A nanobody against a Rieske domain protein

Target, a Rieske 2Fe-2S domain-containing protein from a Dehalococcoidia bacterium: MLPACREAPFLMRAPHSRRSSLAQFVQAIPFTALKEGDVVPARLDAYYLAFYLLEGQPYCTDDLCTHEDNMLSDGGYVDGDEVECAYHGARFNLKTGRATRFPANSSIRSYPVEVRDGYVYVAVG

Starting nanobody: EVQLVESGGGLVQTGDSLRLSCAASGSLTNIYYSAWFRQAPGKQRELVARVFDDGSTKYADFAKVRFTISRDTAKQTVYLQMSSLRPEDTAVYYCAVLADNIRYWGQGTQVTVSS

Predicted starting complex, target first:
């Protein structure tokens, strides 16, 4: 069974607050919640997000795997710069959201992050 | 500080029903979802069901017909109604809650279904 696709190419059109490094960043989680190899869930508005720590740097993608509606934070596995969905082995690049292994056939979104005052901030929208 | 406490597990026979409960021991704010997971010996923990703050639900395929997740938001309690239980449903059942961007886990309650 192939998952429903959730690509976000439309988000790059005429953005109001998310076009460049001046996009509005919102506090998401403490930096200390991130550990290498973990997939940490969060929610901001209607966005369910997954956060990662890779080589000391934070990253963020959608939490929802495009193969069915399983969440990457439900036991997902980090291998290098890829995250694997626990249920059917779909993989995505955790930096860019690009689908990298079947059954993933479409990308998930990735989001800019920054660390400020001990928290990870993310720009969604 | 906040703890999730599961109850309602036990030893039952094939075909029986059980209702699991999971209650928070302290106040939770901004609950985004509540969920039940299970883990059988030697297997990975797997989602059973999830209910989101807007009331929508997600079920694992094995649970879609026989199990129902529900909640009482005033009591900060989530339930799992299990019917037509089978030996393969034997597992430790864990509740989880994502609230204010912290994911809490309970310690689990054992469900054992004999043939």
């Amino acid at each position: 069974m192939l998952p429903a696709c959730r690509e976000a190419p439309f988000l790059m059109r005429a953005p109001h607050s998310r076009r460049s490094s001046l996009a509005q960043f919102v506090q998401a989680i403490p930096f200390t919640a991130l550990k290498e190899g973990d997939v940490v869930p969060a929610r901001l508005d209607a966005y369910y997000l997954a956060f990662y720590l890779l080589e000391g740097q934070p990253y963020c993608t959608d939490d929802l795997c495009t193969h069915e509606d399983n969440m990457l934070s439900d036991g997902g596995y980090v291998d290098g710069d890829e995250v694997e969905c626990a249920y059917h082995g779909a993989r995505f690049n955790l930096k860019t959201g690009r689908a990298t292994r079947f059954p993933a056939n479409s990308s998930i979104r990735s989001y800019p992050v920054e660390v400020r005052d001990g928290y990870v901030y993310v720009a969604v929208g | 500080e906040v703890q999730l406490v599961e109850s309602g597990g036990g030893l039952v026979q094939t075909g029986d029903s059980l209702r699991l409960s999971c209650a928070a021991s302290g106040s939770l704010t901004n609950i985004y979802y509540s969920a039940w997971f299970r883990q059988a010996p030697g297997k990975q923990r797997e989602l059973v069901a999830r209910v989101f703050d807007d009331g929508s639900t997600k079920y694992a395929d094995f649970a879609k017909v026989r199990f129902t997740i529900s909640r009482d938001t005033a009591k900060q309690t989530v339930y799992l109604q299990m019917s037509s239980l089978r030996p393969e449903d034997t597992a430790v059942y864990y509740c989880a809650v994502l609230a204010d961007n912290i994911r809490y886990w309970g310690q689990g309650t054992q469900v054992t279904v004999s043939s």

Residues are numbered sequentially along each chain, not by an antibody scheme. The site on the target combines strand residues, including Pro41, Ala42, Arg43 and Tyr48, with loop residues such as Asp38, Asp69, Met71, Ser73, Asp74 and Tyr87. It offers nonpolar patches, several acids and an arginine. Nothing here is measured in a laboratory: structures and outcomes alike are computed predictions.

At the outset, the binder's Tyr33 and Phe52 lie against target Tyr48 and Met71. Its Arg50 and Arg103 form salt bridges with target Asp74, and its Asp53 forms one with target Arg43. Each variant is made from the running best, initially this design, and compared with it.

If F52V and R103N are introduced together, binding is predicted to weaken greatly. In CDR2, valine loses the phenylalanine's contact with target Tyr48 and Met71. In CDR3, asparagine only grazes target Val40 and Pro41, giving up the salt bridge to Asp74 and a hydrogen bond to the Ser73 backbone. The binder shifts and finds other contacts, which apparently do not compensate. Either shortened side chain could be responsible.

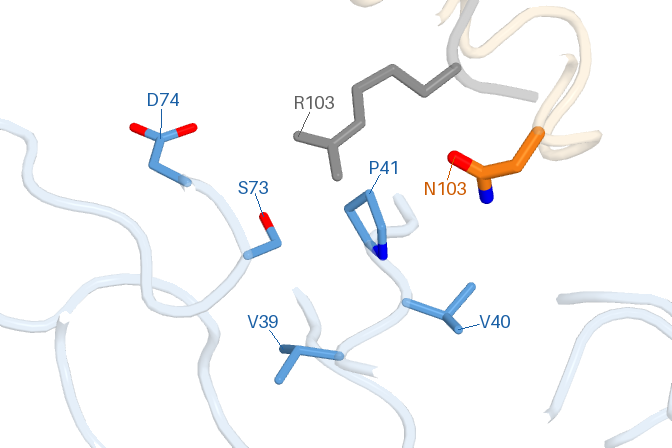
R103N near target Val39, Val40, Pro41, Ser73 and Asp74, with the old side chain gray, the new one orange and target residues blue. These views use one predicted model apiece and draw its polar contacts as dashes; the text goes by what most predictions agree on, which may be fewer bonds.

Our model suggests that F52M enhances recognition of the target. Methionine covers the same target residues as phenylalanine, Tyr48 and Met71, and its flexible nonpolar chain may fit them more comfortably than a rigid ring. Elsewhere, binder Arg103 gains a salt bridge to target Asp38 while losing its bond to the Ser73 backbone. This variant becomes the running best.

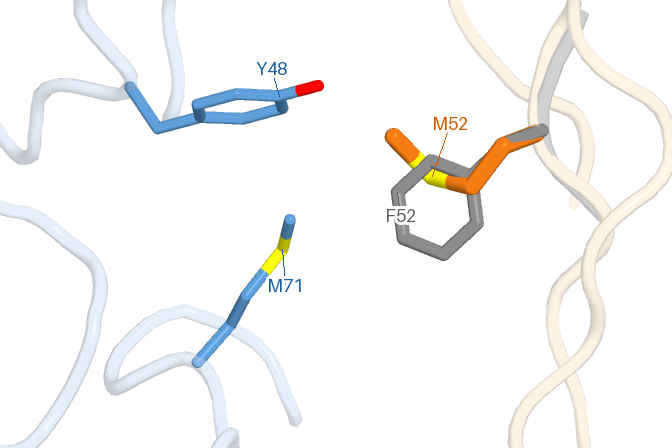
F52M beside target Tyr48 and Met71, with the earlier binder laid onto the new pose.

In simulations of the complex, the variant with Y32M and S34M is predicted to bind more favorably than the running best. Within CDR1, Met32 rests against target Arg43 as the tyrosine did, while position 34 has no lasting contact before or after. Binder Arg103 recovers its bond to the target's Ser73 backbone, and binder Asn101 loses one to the Ala28 backbone. A subtle adjustment of the loop may be involved, but neither change can be credited alone. Both are carried forward with F52M.

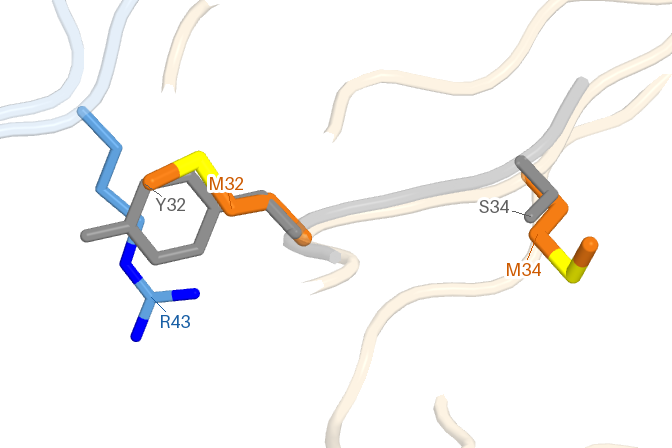
Y32M and S34M, shown with target Arg43.

If A99H is introduced, binding is expected to weaken. Neither alanine nor histidine at this CDR3 position holds a contact with the target, and binder Lys58 even gains one with target Asp69. The contacts do not explain the decline, and the change is dropped.

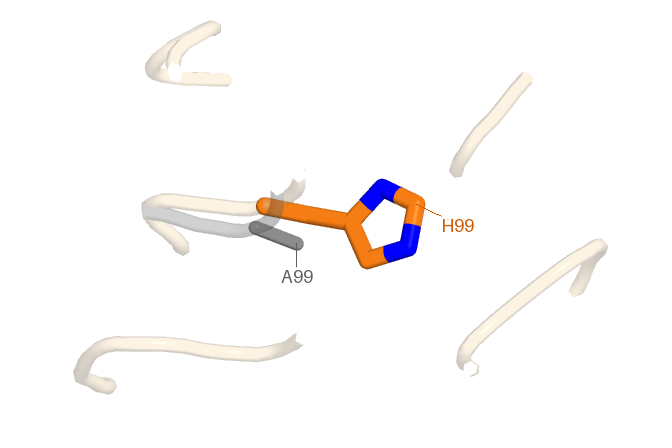
A99H, with no target residue close enough to draw.

Our model suggests that T57L leaves recognition about the same. The CDR2 threonine merely brushes target Asp69, and leucine makes no consistent contact, so its added nonpolar surface seems to go unused. Binder Lys58 settles against target Asp69, while binder Arg50 loses some packing against Asp74. The running best stands.

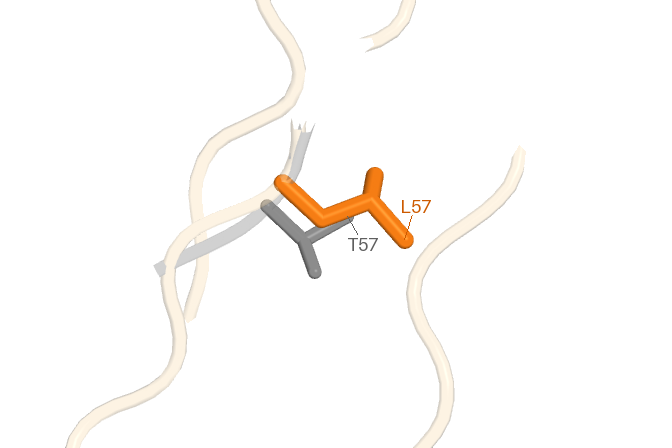
T57L, with no target residue within drawing range.

In simulations, the variant with L98V and I102V is predicted to bind about as favorably as the running best. Both changes trim CDR3 side chains. Valine at 98 only skims target Pro41, which leucine lay against, and position 102 stays out of contact. Binder Met32 picks up target Tyr48 as binder Arg103 loses its Ser73 backbone bond, perhaps an even trade. Neither change is kept.

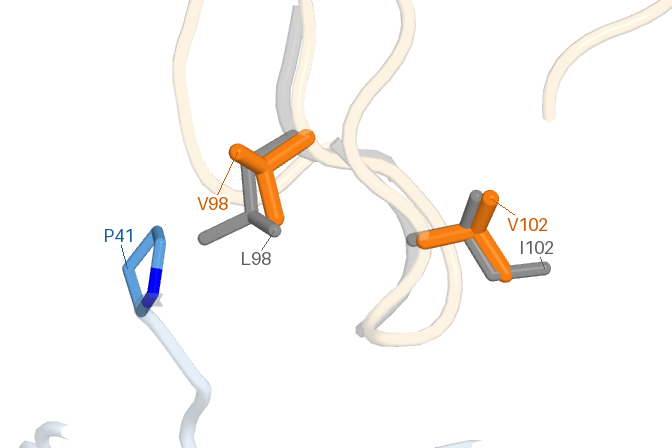
L98V and I102V, shown with target Pro41.

If A99H and D100N are introduced together, predicted binding weakens. Neither CDR3 position engages the target steadily before or after, so removing the binder's negative charge at 100 breaks no salt bridge across the interface. The result resembles that of A99H alone and likewise has no evident cause in the contacts.

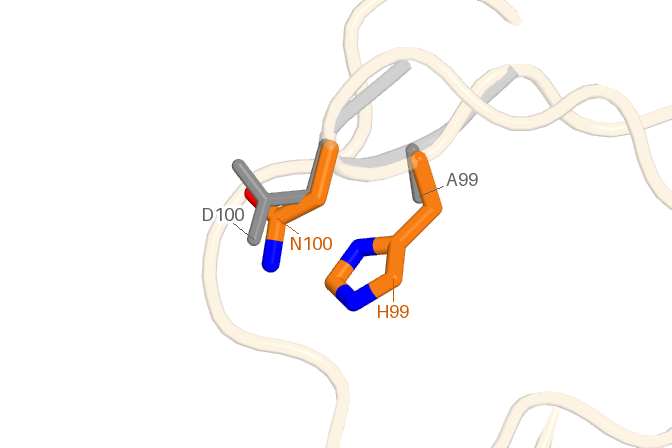
A99H and D100N, with no target residue near enough to show.

Our model suggests that A99H combined with I102V hinders recognition. His99 again has no partner, although Val102 now meets target Pro30 and binder Asn101 regains its bond to the target's Ala28 backbone. Added contacts alone evidently do not ensure a better prediction.

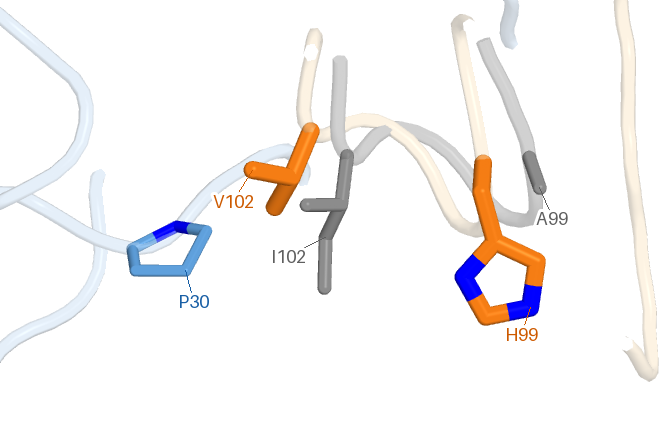
I102V and A99H, shown with target Pro30.

In simulations, the R103K variant is predicted to bind far less favorably than the running best. The binder's arginine forms a salt bridge with target Asp38, hydrogen-bonds to the backbone of Val39 and Ser73, and lies against Pro41. Lysine retains only the proline contact. Since both residues are positive, charge alone appears insufficient: arginine's flat guanidinium group can donate hydrogen bonds over a wider span than lysine's single amino group.

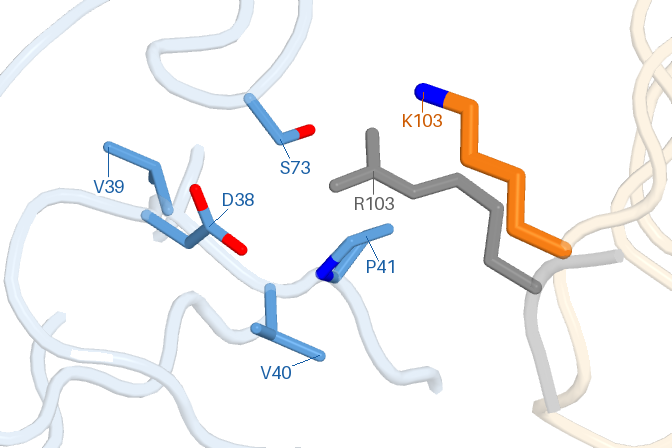
R103K among target Asp38, Val39, Val40, Pro41 and Ser73.

If R50S and R103H are introduced together, binding is predicted to weaken sharply. The binder's Arg50, in CDR2, normally bridges target Asp69 and Asp74, bonds to the Asp69 backbone and leans on Met71. Serine and histidine are shorter than the arginines they replace and largely uncharged, so both polar networks are probably compromised. The variant cannot be placed reliably on the target, leaving its contacts unknown.

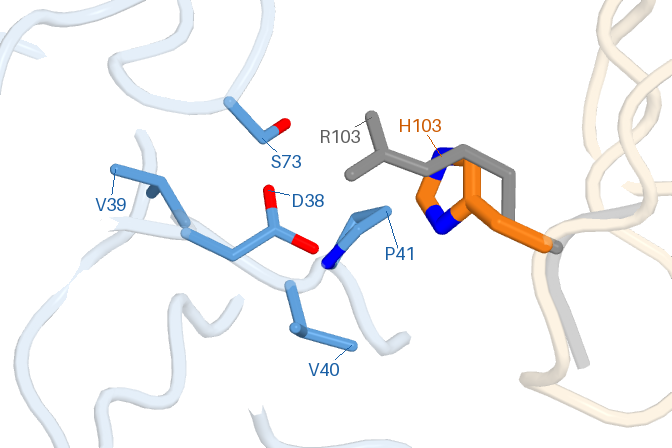
R103H near target Asp38, Val39, Val40, Pro41 and Ser73, with the variant laid onto the earlier design's pose.

Our model suggests that R50W severely hinders recognition. Here a single change is enough to leave the binder's placement uncertain. Tryptophan is large but cannot form the arginine's salt bridges with target Asp69 and Asp74, and its rigid ring may be hard to accommodate there.

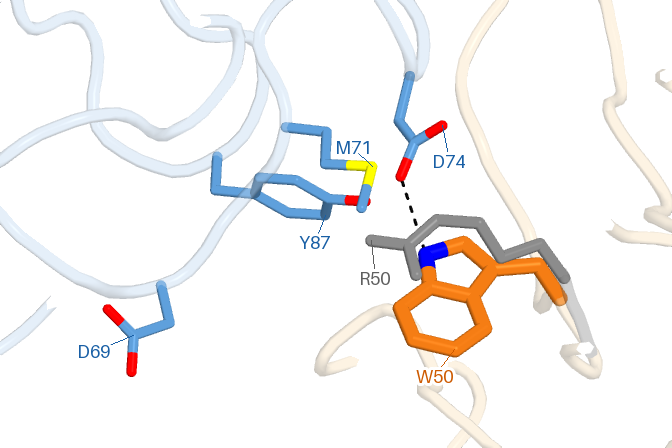
R50W near target Asp69, Met71, Asp74 and Tyr87.

In simulations, the variant with L98V and A99H is expected to bind about as favorably as the running best. Val98 again eases away from target Pro41, and His99 has no stable contact. Binder Met32 gains target Tyr48, and binder Asn101 bonds to the Ala28 backbone. The smaller neighbor may offset the cost of histidine, though the contacts do not establish how. The pair is not retained.

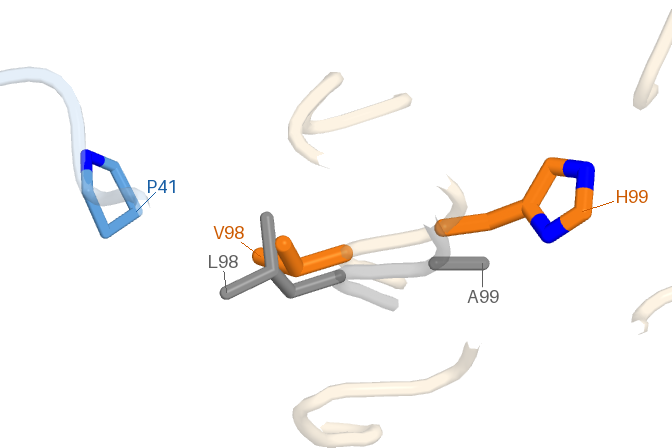
L98V and A99H, shown with target Pro41.

If S56T is introduced, binding is expected to stay about the same. Neither residue at this CDR2 position holds on to the target, so the extra methyl group presumably has nothing to meet. Serine stays.

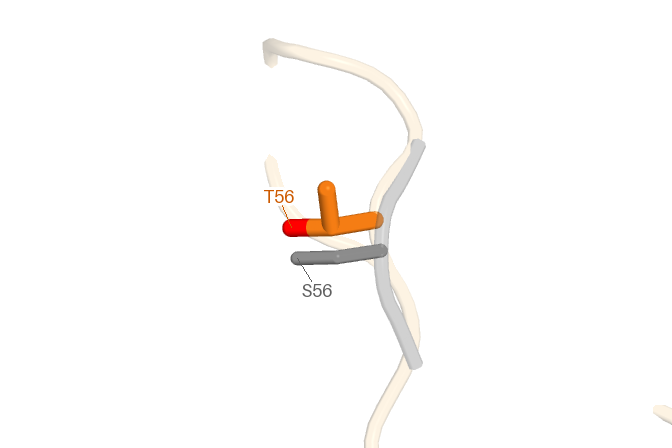
S56T, with no target residue close enough to appear.

Our model suggests that M52W together with N101Y greatly hinders recognition. In the running best, Met52 fits against target Tyr48 and Met71, while Asn101 in CDR3 sits on target Ala42 and hydrogen-bonds to the Arg43 backbone. With the two bulky rings, no dependable arrangement of the complex emerges. Crowding is plausible at either position, but their effects cannot be separated.

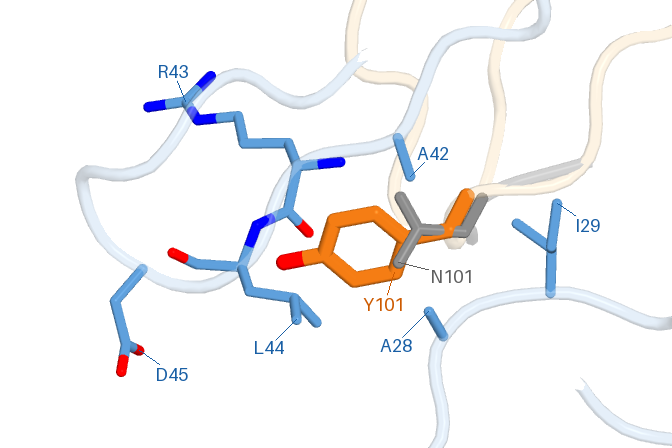
N101Y near target Ala28, Ile29, Ala42, Arg43, Leu44 and Asp45, with the variant laid onto the earlier design's pose.

In simulations, the R103F variant is computed to bind much less favorably than the running best. Phenylalanine still lies against target Pro41, but cannot supply the salt bridge to Asp38 or the backbone hydrogen bonds. The binder's framework Phe37 also loses contact with target Asp74. As with lysine, covering the proline seems insufficient without the polar network.

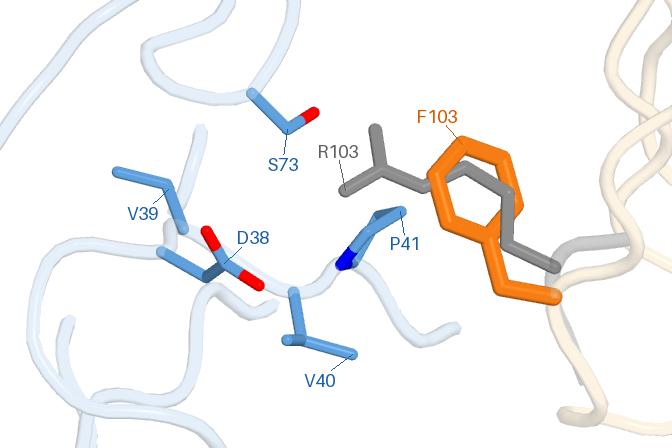
R103F among target Asp38, Val39, Val40, Pro41 and Ser73.

If N101G is introduced, predicted binding falls steeply. Glycine makes only glancing contact with target Ile29, Pro41 and Ala42, and the hydrogen bond to the Arg43 backbone disappears. Asparagine's compact amide probably suits the exposed backbone of this strand, and glycine may also loosen CDR3.

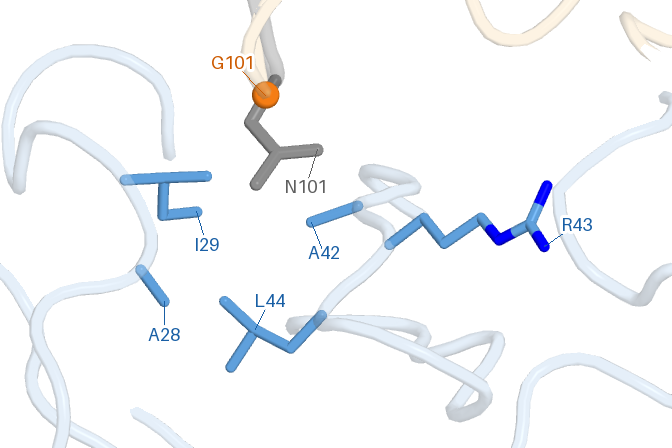
N101G near target Ala28, Ile29, Ala42, Arg43 and Leu44.

Our model suggests that K58A hinders recognition. The CDR2 lysine hydrogen-bonds to target Asn70 and lays its chain against Tyr87, whereas alanine reaches neither. Binder Arg50 also loses its bond to the target's Asp69 backbone, suggesting that the lysine helps seat this part of the interface.

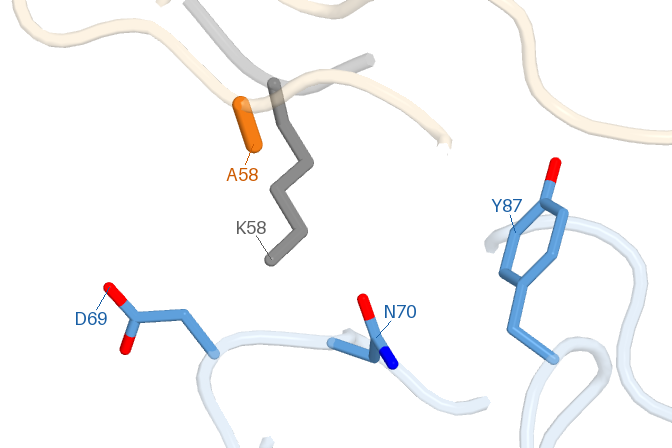
K58A near target Asp69, Asn70 and Tyr87.

In simulations, the variant with R50N and Y59M is predicted to bind less favorably than the running best. Asn50 makes a hydrogen bond to target Asp74 in place of the arginine's salt bridges, while its fellow CDR2 position 59 just brushes target Tyr87 with either residue. Binder Tyr33 gains contacts with target Met71 and Asp74, though binder Arg103 loses its Ser73 bond. The lost charge is the likelier cause, and the substitute contacts may explain why the decline is milder than with R50W.

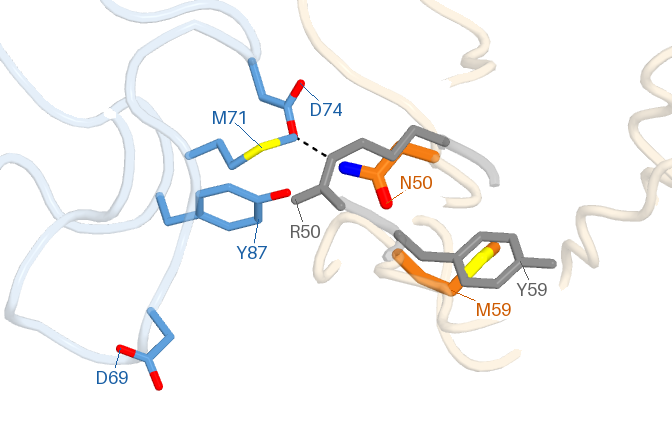
R50N and Y59M near target Asp69, Met71, Asp74 and Tyr87.

If Y33I and D53R are introduced together, binding is expected to weaken greatly. In CDR1, isoleucine loses what is by now only a light touch on target Pro41 and Ser73. In CDR2, arginine abolishes the salt bridge to target Arg43 and puts a like charge near it. Binder Arg103 also loses its Ser73 bond. The charge reversal is the more obvious liability, but it is not tested alone.

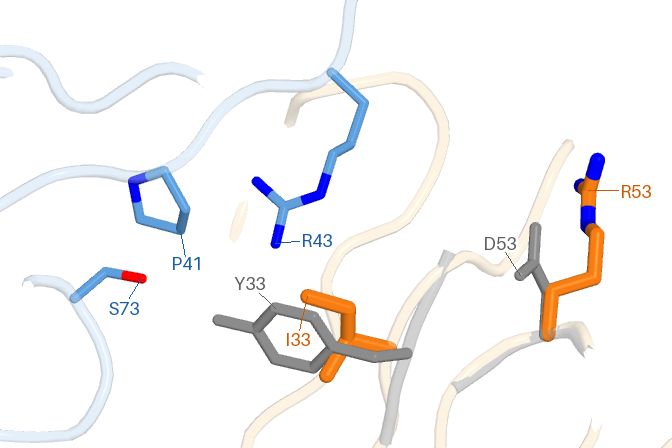
Y33I and D53R near target Pro41, Arg43 and Ser73.

The best design overall carries Y32M, S34M and F52M. It is predicted to bind better than the starting nanobody, with a confidently modelled interface.

Final nanobody: EVQLVESGGGLVQTGDSLRLSCAASGSLTNIMYMAWFRQAPGKQRELVARVMDDGSTKYADFAKVRFTISRDTAKQTVYLQMSSLRPEDTAVYYCAVLADNIRYWGQGTQVTVSS

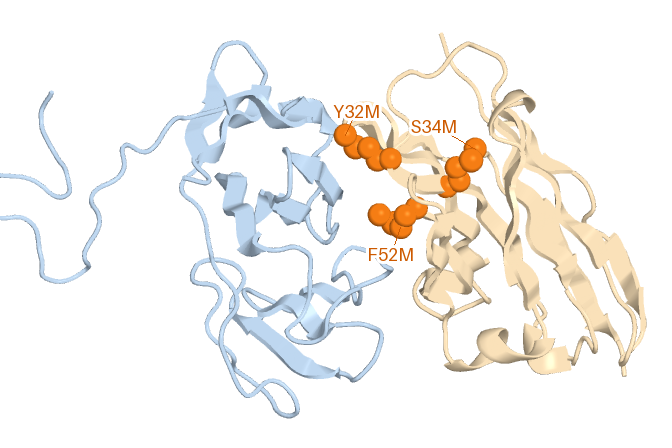
The final complex, with the target pale blue, the binder pale orange and the side chains that differ from the start as orange spheres.

The predictions favor a binder built around two arginines. Arg103 engages target Asp38 and the backbone of Val39 and Ser73, a role that neither lysine nor phenylalanine fills, and Arg50 spans target Asp69 and Asp74. Around them, the binder is best served by asparagine at 101 for the target's Arg43 backbone, lysine at 58 for Asn70 and Tyr87, and probably an acid at 53 for the Arg43 side chain.

For nonpolar contact, methionine is preferred to phenylalanine at binder position 52, against target Tyr48 and Met71, while the methionines at 32 and 34 are supported only as a pair. The predictions argue against replacing either arginine, stripping the side chain from 58 or 101, enlarging 52 and 101 together, and, in most combinations, placing histidine at 99. The changes tried at binder positions 56 and 57, which have little or no contact with the target, make little predicted difference.